# A minibinder for *Caenorhabditis elegans* R07B1.6

The target was the uncharacterized *Caenorhabditis elegans* protein R07B1.6.

Target sequence: MHLFFAHILAVSIVVRITDSCAATSGTTTTTIAPTTCTTCTTDLIGIVTGNDGDMTPTSAITADANGCSVITYTCERTPVVATDVVLITFYSDSQNPTDVGTENGVGTANVVMNCVNGQWVKEGIVINDVECQIIT

Starting binder: VSPKIKKLWKMILLIAQMFDTGIPYSLEQGMEAARFYLEMVKELEKEIKKLKGAEKRFLKRMLEKFKRLFMRNKKFRELFSLVVQ

A model of the two together, with the target as the first chain:
Amino acid sequence: MHLFFAHILAVSIVVRITDSCAATSGTTTTTIAPTTCTTCTTDLIGIVTGNDGDMTPTSAITADANGCSVITYTCERTPVVATDVVLITFYSDSQNPTDVGTENGVGTANVVMNCVNGQWVKEGIVINDVECQIIT
Amino acid sequence: VSPKIKKLWKMILLIAQMFDTGIPYSLEQGMEAARFYLEMVKELEKEIKKLKGAEKRFLKRMLEKFKRLFMRNKKFRELFSLVVQ
């Protein structure tokens, strides 16, 4: 049983490392970006605060291969503490049990969203809030 | 927070990432991962129960939040029903 999980975990780690740079490594193309995929701003995302373990994530907007905006929120202590357990939660409405999901990590975690029709979208769902929580 | 609790949590996160990354796996591999997830969550809950005060409340809330959100993963939900019978 445990040997099998060791193989699964090792494969997952390798794939995760190779996937970590896909969303933001766009070469700018000559394709005209859709009008509403470059209009998204960080103001569209509320940062949830006040819960245990909350801290403010950092954000960066880049462009994908089609010229559409991509935002990355990064949850980590400064400087990074490699033993931290990090959870970043993304919500459609943080006041409602319809929270969408988490990205998690050791020391750091990131969530990436695409600008679609003037809204930040992850996995086909509009995201309106982000929460960064760290177990120190 | 104790190294044992952080280790258990890290193991849970690594298993959960398998379901999030789209890595192909066999039905048998998926069921084994789901069983191991459930075992690690149970162990983490036991360790949290030993704690008191604010640390216990914090870790308990965080774990319940994670469990609830992870149960929204469709792939995991399908395997969960097979594992718990």

All structures and binding outcomes were computational predictions, not measurements.

## Lysine 10 to isoleucine

Changing the binder's lysine 10 to isoleucine made predicted affinity fall sharply. Lys10, in helix 1, had rested against target Val85 and Val106. Isoleucine might have seemed suited to those valines, but no reliable complex emerged to explain the loss.

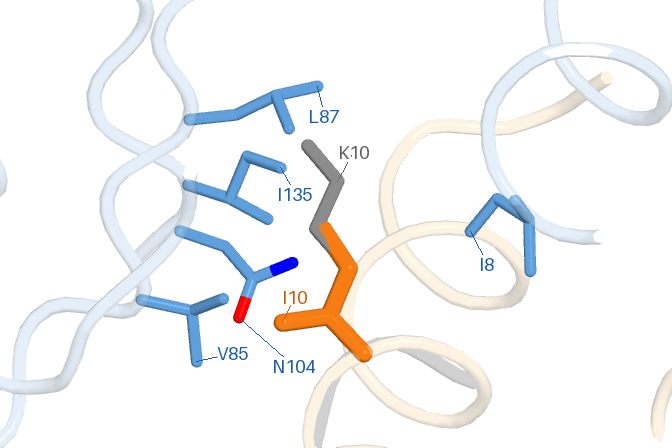
Lysine 10 (gray) to isoleucine (orange), with the old binder overlaid on the new pose and target Val85, Leu87 and Asn104 in blue. These views use one predicted model apiece and draw its polar contacts as dashes; the description keeps to bonds found in a majority of the models.

## Lysine 10 to arginine

Lysine 10 to arginine left predicted binding essentially unchanged. Arginine kept the contact with target Val106 but lost Val85, suggesting that a long, charged replacement was easier to accommodate than a branched hydrocarbon.

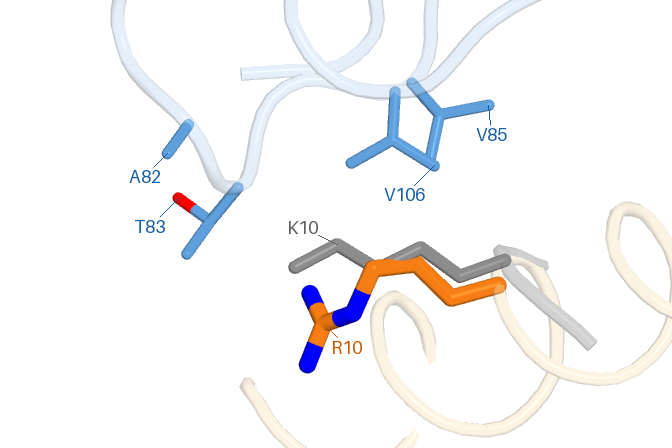
Lysine 10 to arginine, beside target Thr83, Val85 and Val106.

## Leucine 13 to serine

With leucine 13 to serine, predicted affinity held steady. Leu13, in helix 1, had leaned on target Asn104, whereas serine only grazed Asn104 and Val85. Leucine's bulk appeared dispensable.

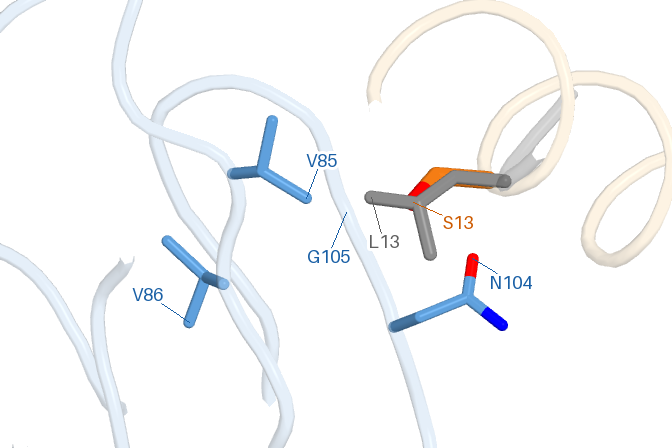
Leucine 13 to serine, near target Val85 and Asn104.

## Leucine 13 to valine, methionine 31 to lysine, phenylalanine 58 to methionine

Combining leucine 13 to valine, methionine 31 to lysine and phenylalanine 58 to methionine gave a comparable predicted binder in a shifted pose. Val13 reached target Gly105 as well as Asn104, while Met58, in helix 3, kept target Asp52 but lost Gly53 and Ile135. Position 31, in helix 2, remained without a stable partner. Gains and losses may have cancelled.

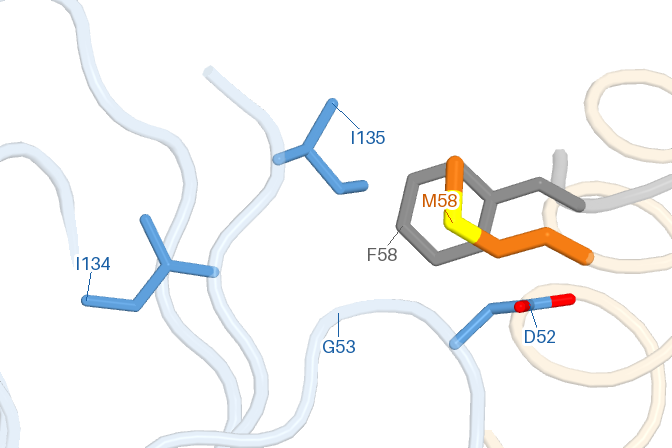
Phenylalanine 58 to methionine, with target Asp52, Gly53 and Ile135.

## Lysine 6 to tyrosine, glutamine 29 to tryptophan, lysine 65 to serine

Lysine 6 to tyrosine, glutamine 29 to tryptophan and lysine 65 to serine together made a far poorer predicted binder, which could not be placed reliably. Lys6, in helix 1, had hydrogen-bonded to target Thr83 and Thr136, and Gln29, in helix 2, had touched target Phe4. Lys65, in helix 3, had formed a salt bridge with target Glu131 and hydrogen bonds with Thr89, Tyr91 and Gln133. Serine was probably too short for that network, although no change was isolated.

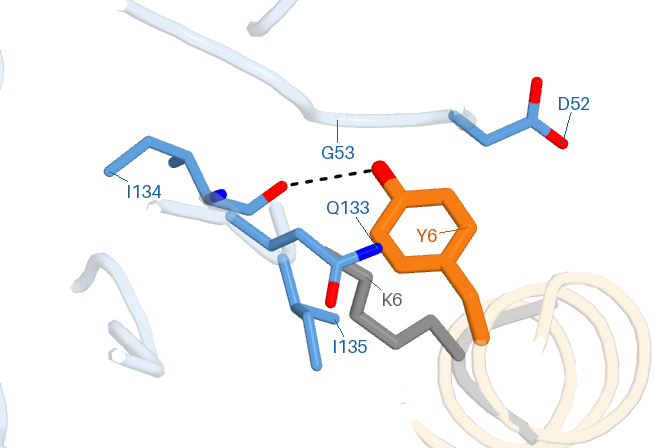
Lysine 6 to tyrosine, with the old binder overlaid on the new pose near target Asp52, Gln133 and Ile135.

## Isoleucine 12 to leucine

Isoleucine 12 to leucine raised predicted affinity, and this variant replaced the starting design as the current lead. Neither residue, in helix 1, contacted the target consistently. Elsewhere, binder Arg72 gained a salt bridge to target Asp99 and binder Lys65 met target Leu87, while some other contacts lapsed. The benefit was presumably indirect, perhaps reflecting leucine's greater preference for helices.

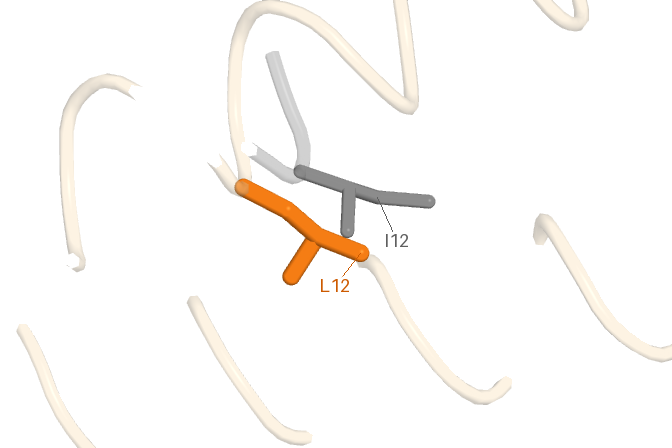
Isoleucine 12 to leucine, with no target residue near enough to show.

## Leucine 13 to valine

On the Leu12 background, leucine 13 to valine improved the modelled interface and was carried forward. The side chain moved from target Val85 and Asn104 to Gly105 and Val106, and binder Gln17 gained hydrogen bonds to target Asn104. A compact hydrophobe may have fitted this strand more closely, though its earlier neutral showing alongside other changes suggested that context mattered.

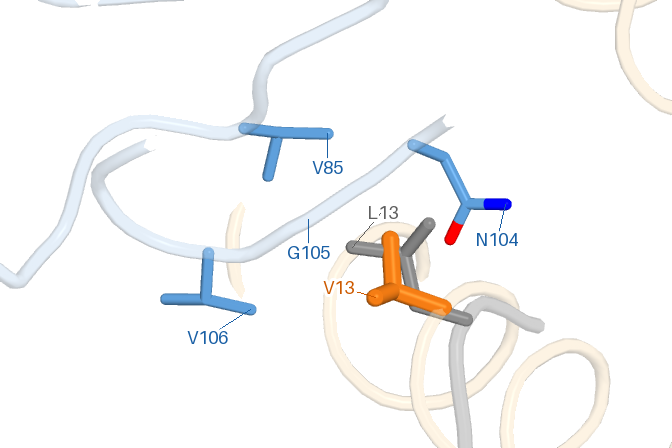
Leucine 13 to valine, beside target Asn104, Gly105 and Val106.

## Lysine 10 to histidine

Lysine 10 to histidine produced a better predicted binder, which became the current lead. Histidine preserved the contact with target Val106, settled against Thr83 and hydrogen-bonded to its backbone. Like lysine and arginine, but unlike isoleucine, it offered both packing surface and polar nitrogens, a combination this site seemed to prefer.

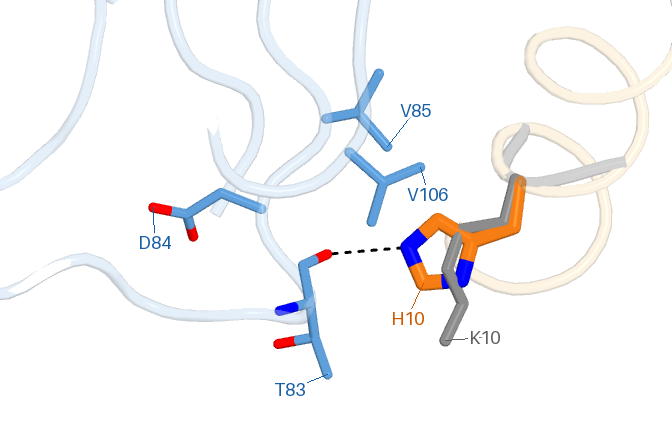
Lysine 10 to histidine, with the old binder overlaid on the new pose near target Thr83 and Val106.

## Lysine 6 to threonine

After lysine 6 to threonine, the modelled interface deteriorated severely, leaving no dependable binding arrangement. Lys6 had hydrogen-bonded to the backbones of target Thr83 and the terminal Thr136. Threonine probably lacked the reach to bridge them.

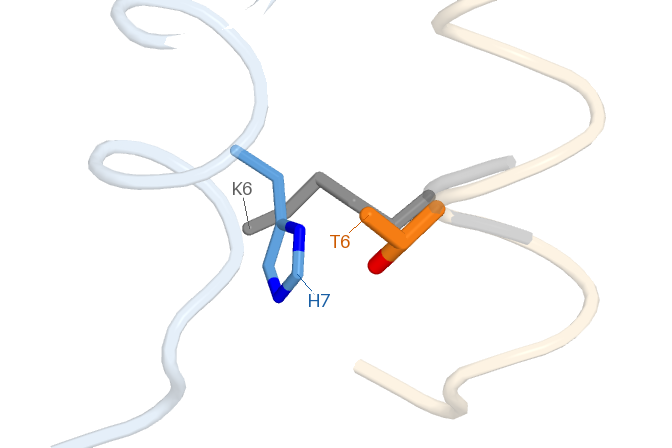
Lysine 6 to threonine, with the old binder overlaid on the new pose near target His7.

## Phenylalanine 66 to isoleucine

Phenylalanine 66 to isoleucine was expected neither to help nor to hurt, and was not kept. Both residues, in helix 3, lay against target Leu87 and Asn104, although the pose shifted. An aromatic ring seemed unnecessary for covering this patch.

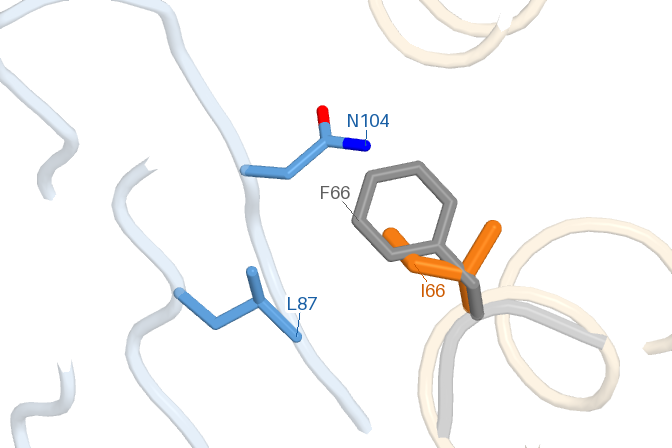
Phenylalanine 66 to isoleucine, with target Leu87 and Asn104.

## Tryptophan 9 to phenylalanine, lysine 52 to serine, leucine 69 to histidine

This step combined tryptophan 9 to phenylalanine, lysine 52 to serine and leucine 69 to histidine. Predicted affinity rose, and all three entered the current lead. Phe9, in helix 1, covered target Val85 and Ile135 as tryptophan had, and loop position 52 stayed disengaged. In helix 3, His69 replaced leucine's packing against target Thr102 and Asn104 with hydrogen bonds. That polar match was a plausible explanation, but the credit belonged to the combination.

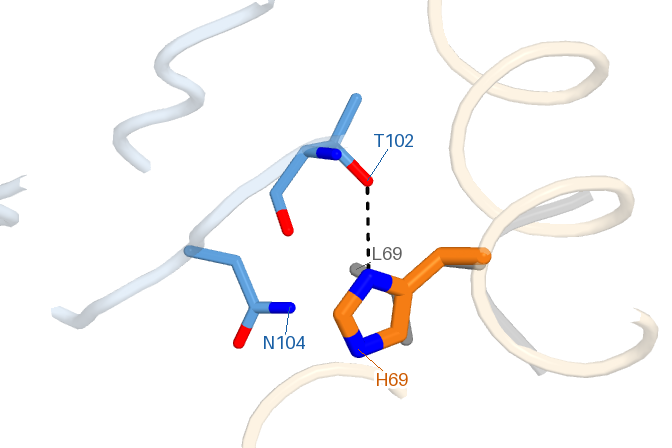
Leucine 69 to histidine, beside target Thr102 and Asn104.

## Lysine 6 to histidine, methionine 62 to threonine, arginine 72 to methionine

Together, lysine 6 to histidine, methionine 62 to threonine and arginine 72 to methionine were expected to hurt binding. His6 still hydrogen-bonded to the target backbone, but Thr62 only skimmed target Leu87, Gln133 and Ile135, where methionine had nestled. Met72 gave up arginine's salt bridge to target Asp99 and its backbone hydrogen bonds to Asp99 and Val100. Lost packing and lost charge pairing could both have contributed.

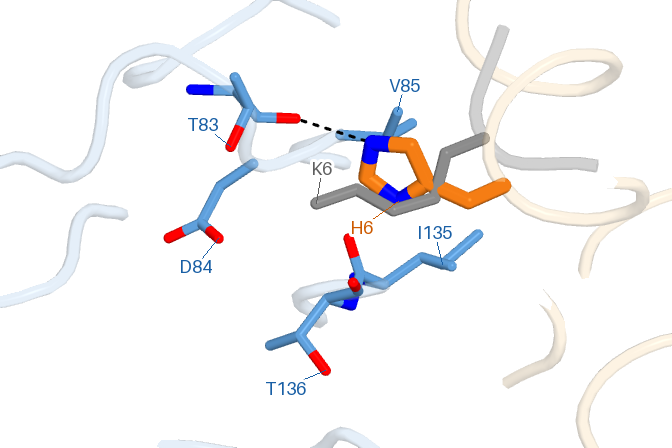
Lysine 6 to histidine, with target Thr83, Asp84, Ile135 and Thr136.

## Threonine 21 to serine, serine 52 to lysine, phenylalanine 58 to methionine

Threonine 21 to serine, serine 52 to lysine and phenylalanine 58 to methionine made little difference to predicted affinity, so the current lead stood. Ser21 newly brushed target Val11 and Val15, position 52 still had no steady partner, and Met58 held target Asp52 and Gly53 while releasing Ile135.

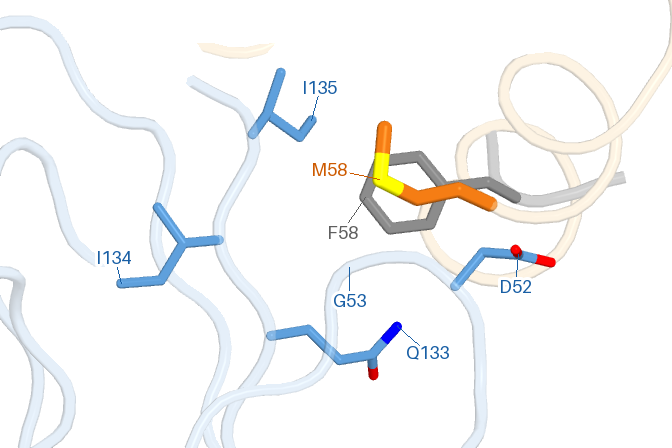
Phenylalanine 58 to methionine, near target Asp52, Gly53 and Ile135.

## Phenylalanine 58 to isoleucine

Phenylalanine 58 to isoleucine gave a similar predicted binder and was not adopted. Isoleucine also retained target Asp52 and Gly53 without reaching Ile135, so the ring's extra contact appeared to add little.

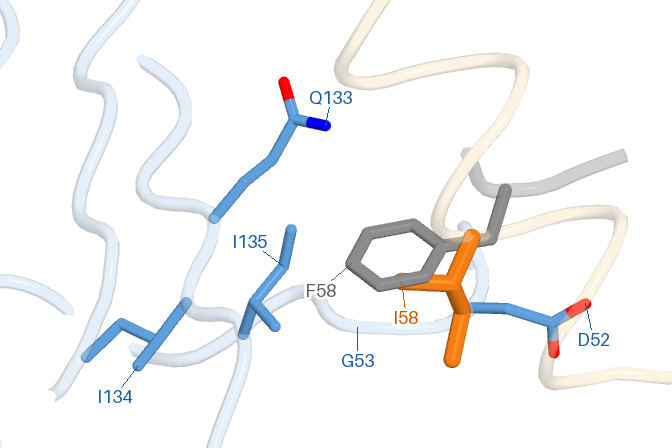
Phenylalanine 58 to isoleucine, near target Asp52, Gly53 and Ile135.

## Alanine 33 to glutamine

With alanine 33 to glutamine, the modelled interface was about as favorable as before, and alanine stayed. Neither residue, in helix 2, made lasting contact with the target, which probably explained the tolerance.

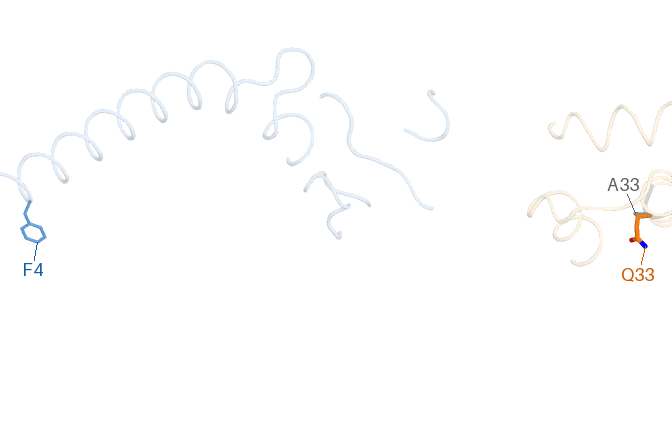
Alanine 33 to glutamine, with target Phe4.

## Leucine 14 to serine

Leucine 14 to serine scarcely moved predicted affinity and was set aside. Leu14, in helix 1, had only glanced off target Ile8, so serine's lack of a stable contact apparently cost little.

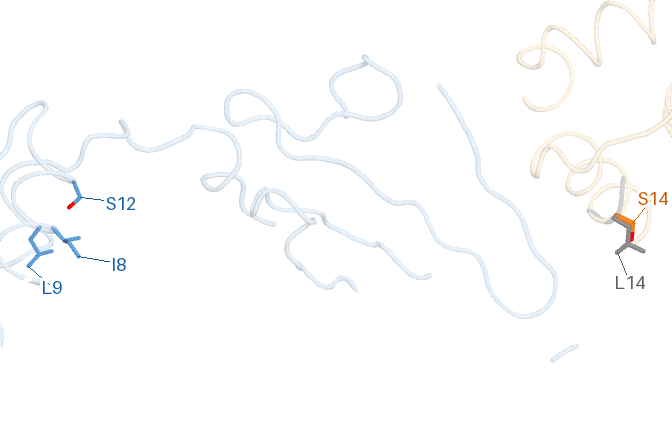
Leucine 14 to serine, with target Ile8, Leu9 and Ser12.

## Histidine 69 to glutamine

Histidine 69 to glutamine left predicted binding about level, and histidine remained. Glutamine kept the hydrogen bond to the backbone of target Thr102 but lost those to the Thr102 and Asn104 side chains, suggesting that these were not essential.

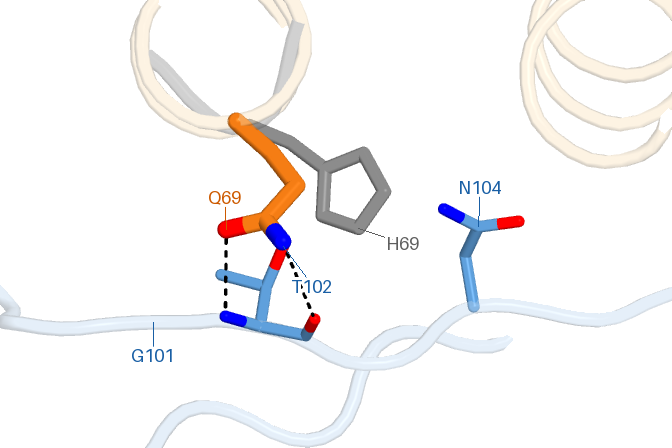
Histidine 69 to glutamine, beside target Gly101, Thr102 and Asn104.

## The resulting design

The best design overall, a far better predicted binder than the start, carried tryptophan 9 to phenylalanine, lysine 10 to histidine, isoleucine 12 to leucine, leucine 13 to valine, lysine 52 to serine and leucine 69 to histidine. Its interface was modelled with confidence.

Final binder: VSPKIKKLFHMLVLIAQMFDTGIPYSLEQGMEAARFYLEMVKELEKEIKKLSGAEKRFLKRMLEKFKRHFMRNKKFRELFSLVVQ

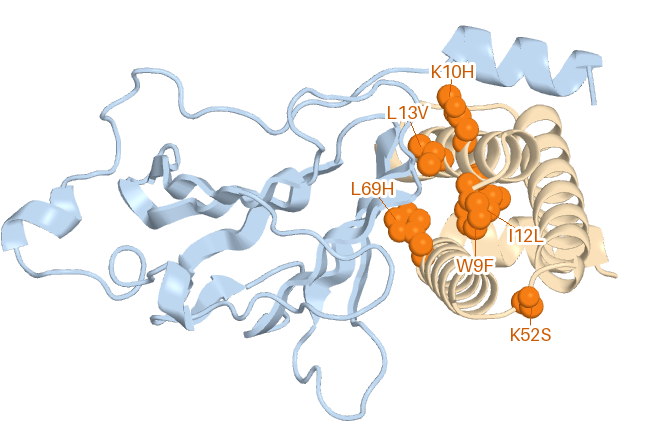
The final complex, with the target pale blue, the binder pale orange and side chains that differ from the start as orange spheres.

## What the predictions favored

The predictions favored laying binder helices 1 and 3 across the target's strands and adjoining loops. Hydrophobic side chains at binder positions 9, 59, 62 and 66 covered the patch formed by target Val85, Leu87 and Ile135. Nearby, binder position 13 did best with compact valine, position 10 with polar histidine and the noncontacting position 12 with leucine. Positions 58 and 66 each accepted a nonaromatic hydrophobe.

Around that patch, the preferred design used long, basic side chains: Lys6 for the backbones of target Thr83 and Thr136, Lys65 for target Glu131 and its polar neighbors, and Arg72 for target Asp99. Either histidine or glutamine at binder position 69 supplied a hydrogen bond to target Thr102.

The clearest changes to avoid were threonine at binder position 6 and isoleucine at position 10. Shortening the binder's Met62 or Lys65, or removing the charge of Arg72, also looked risky, although each was tested only alongside other changes.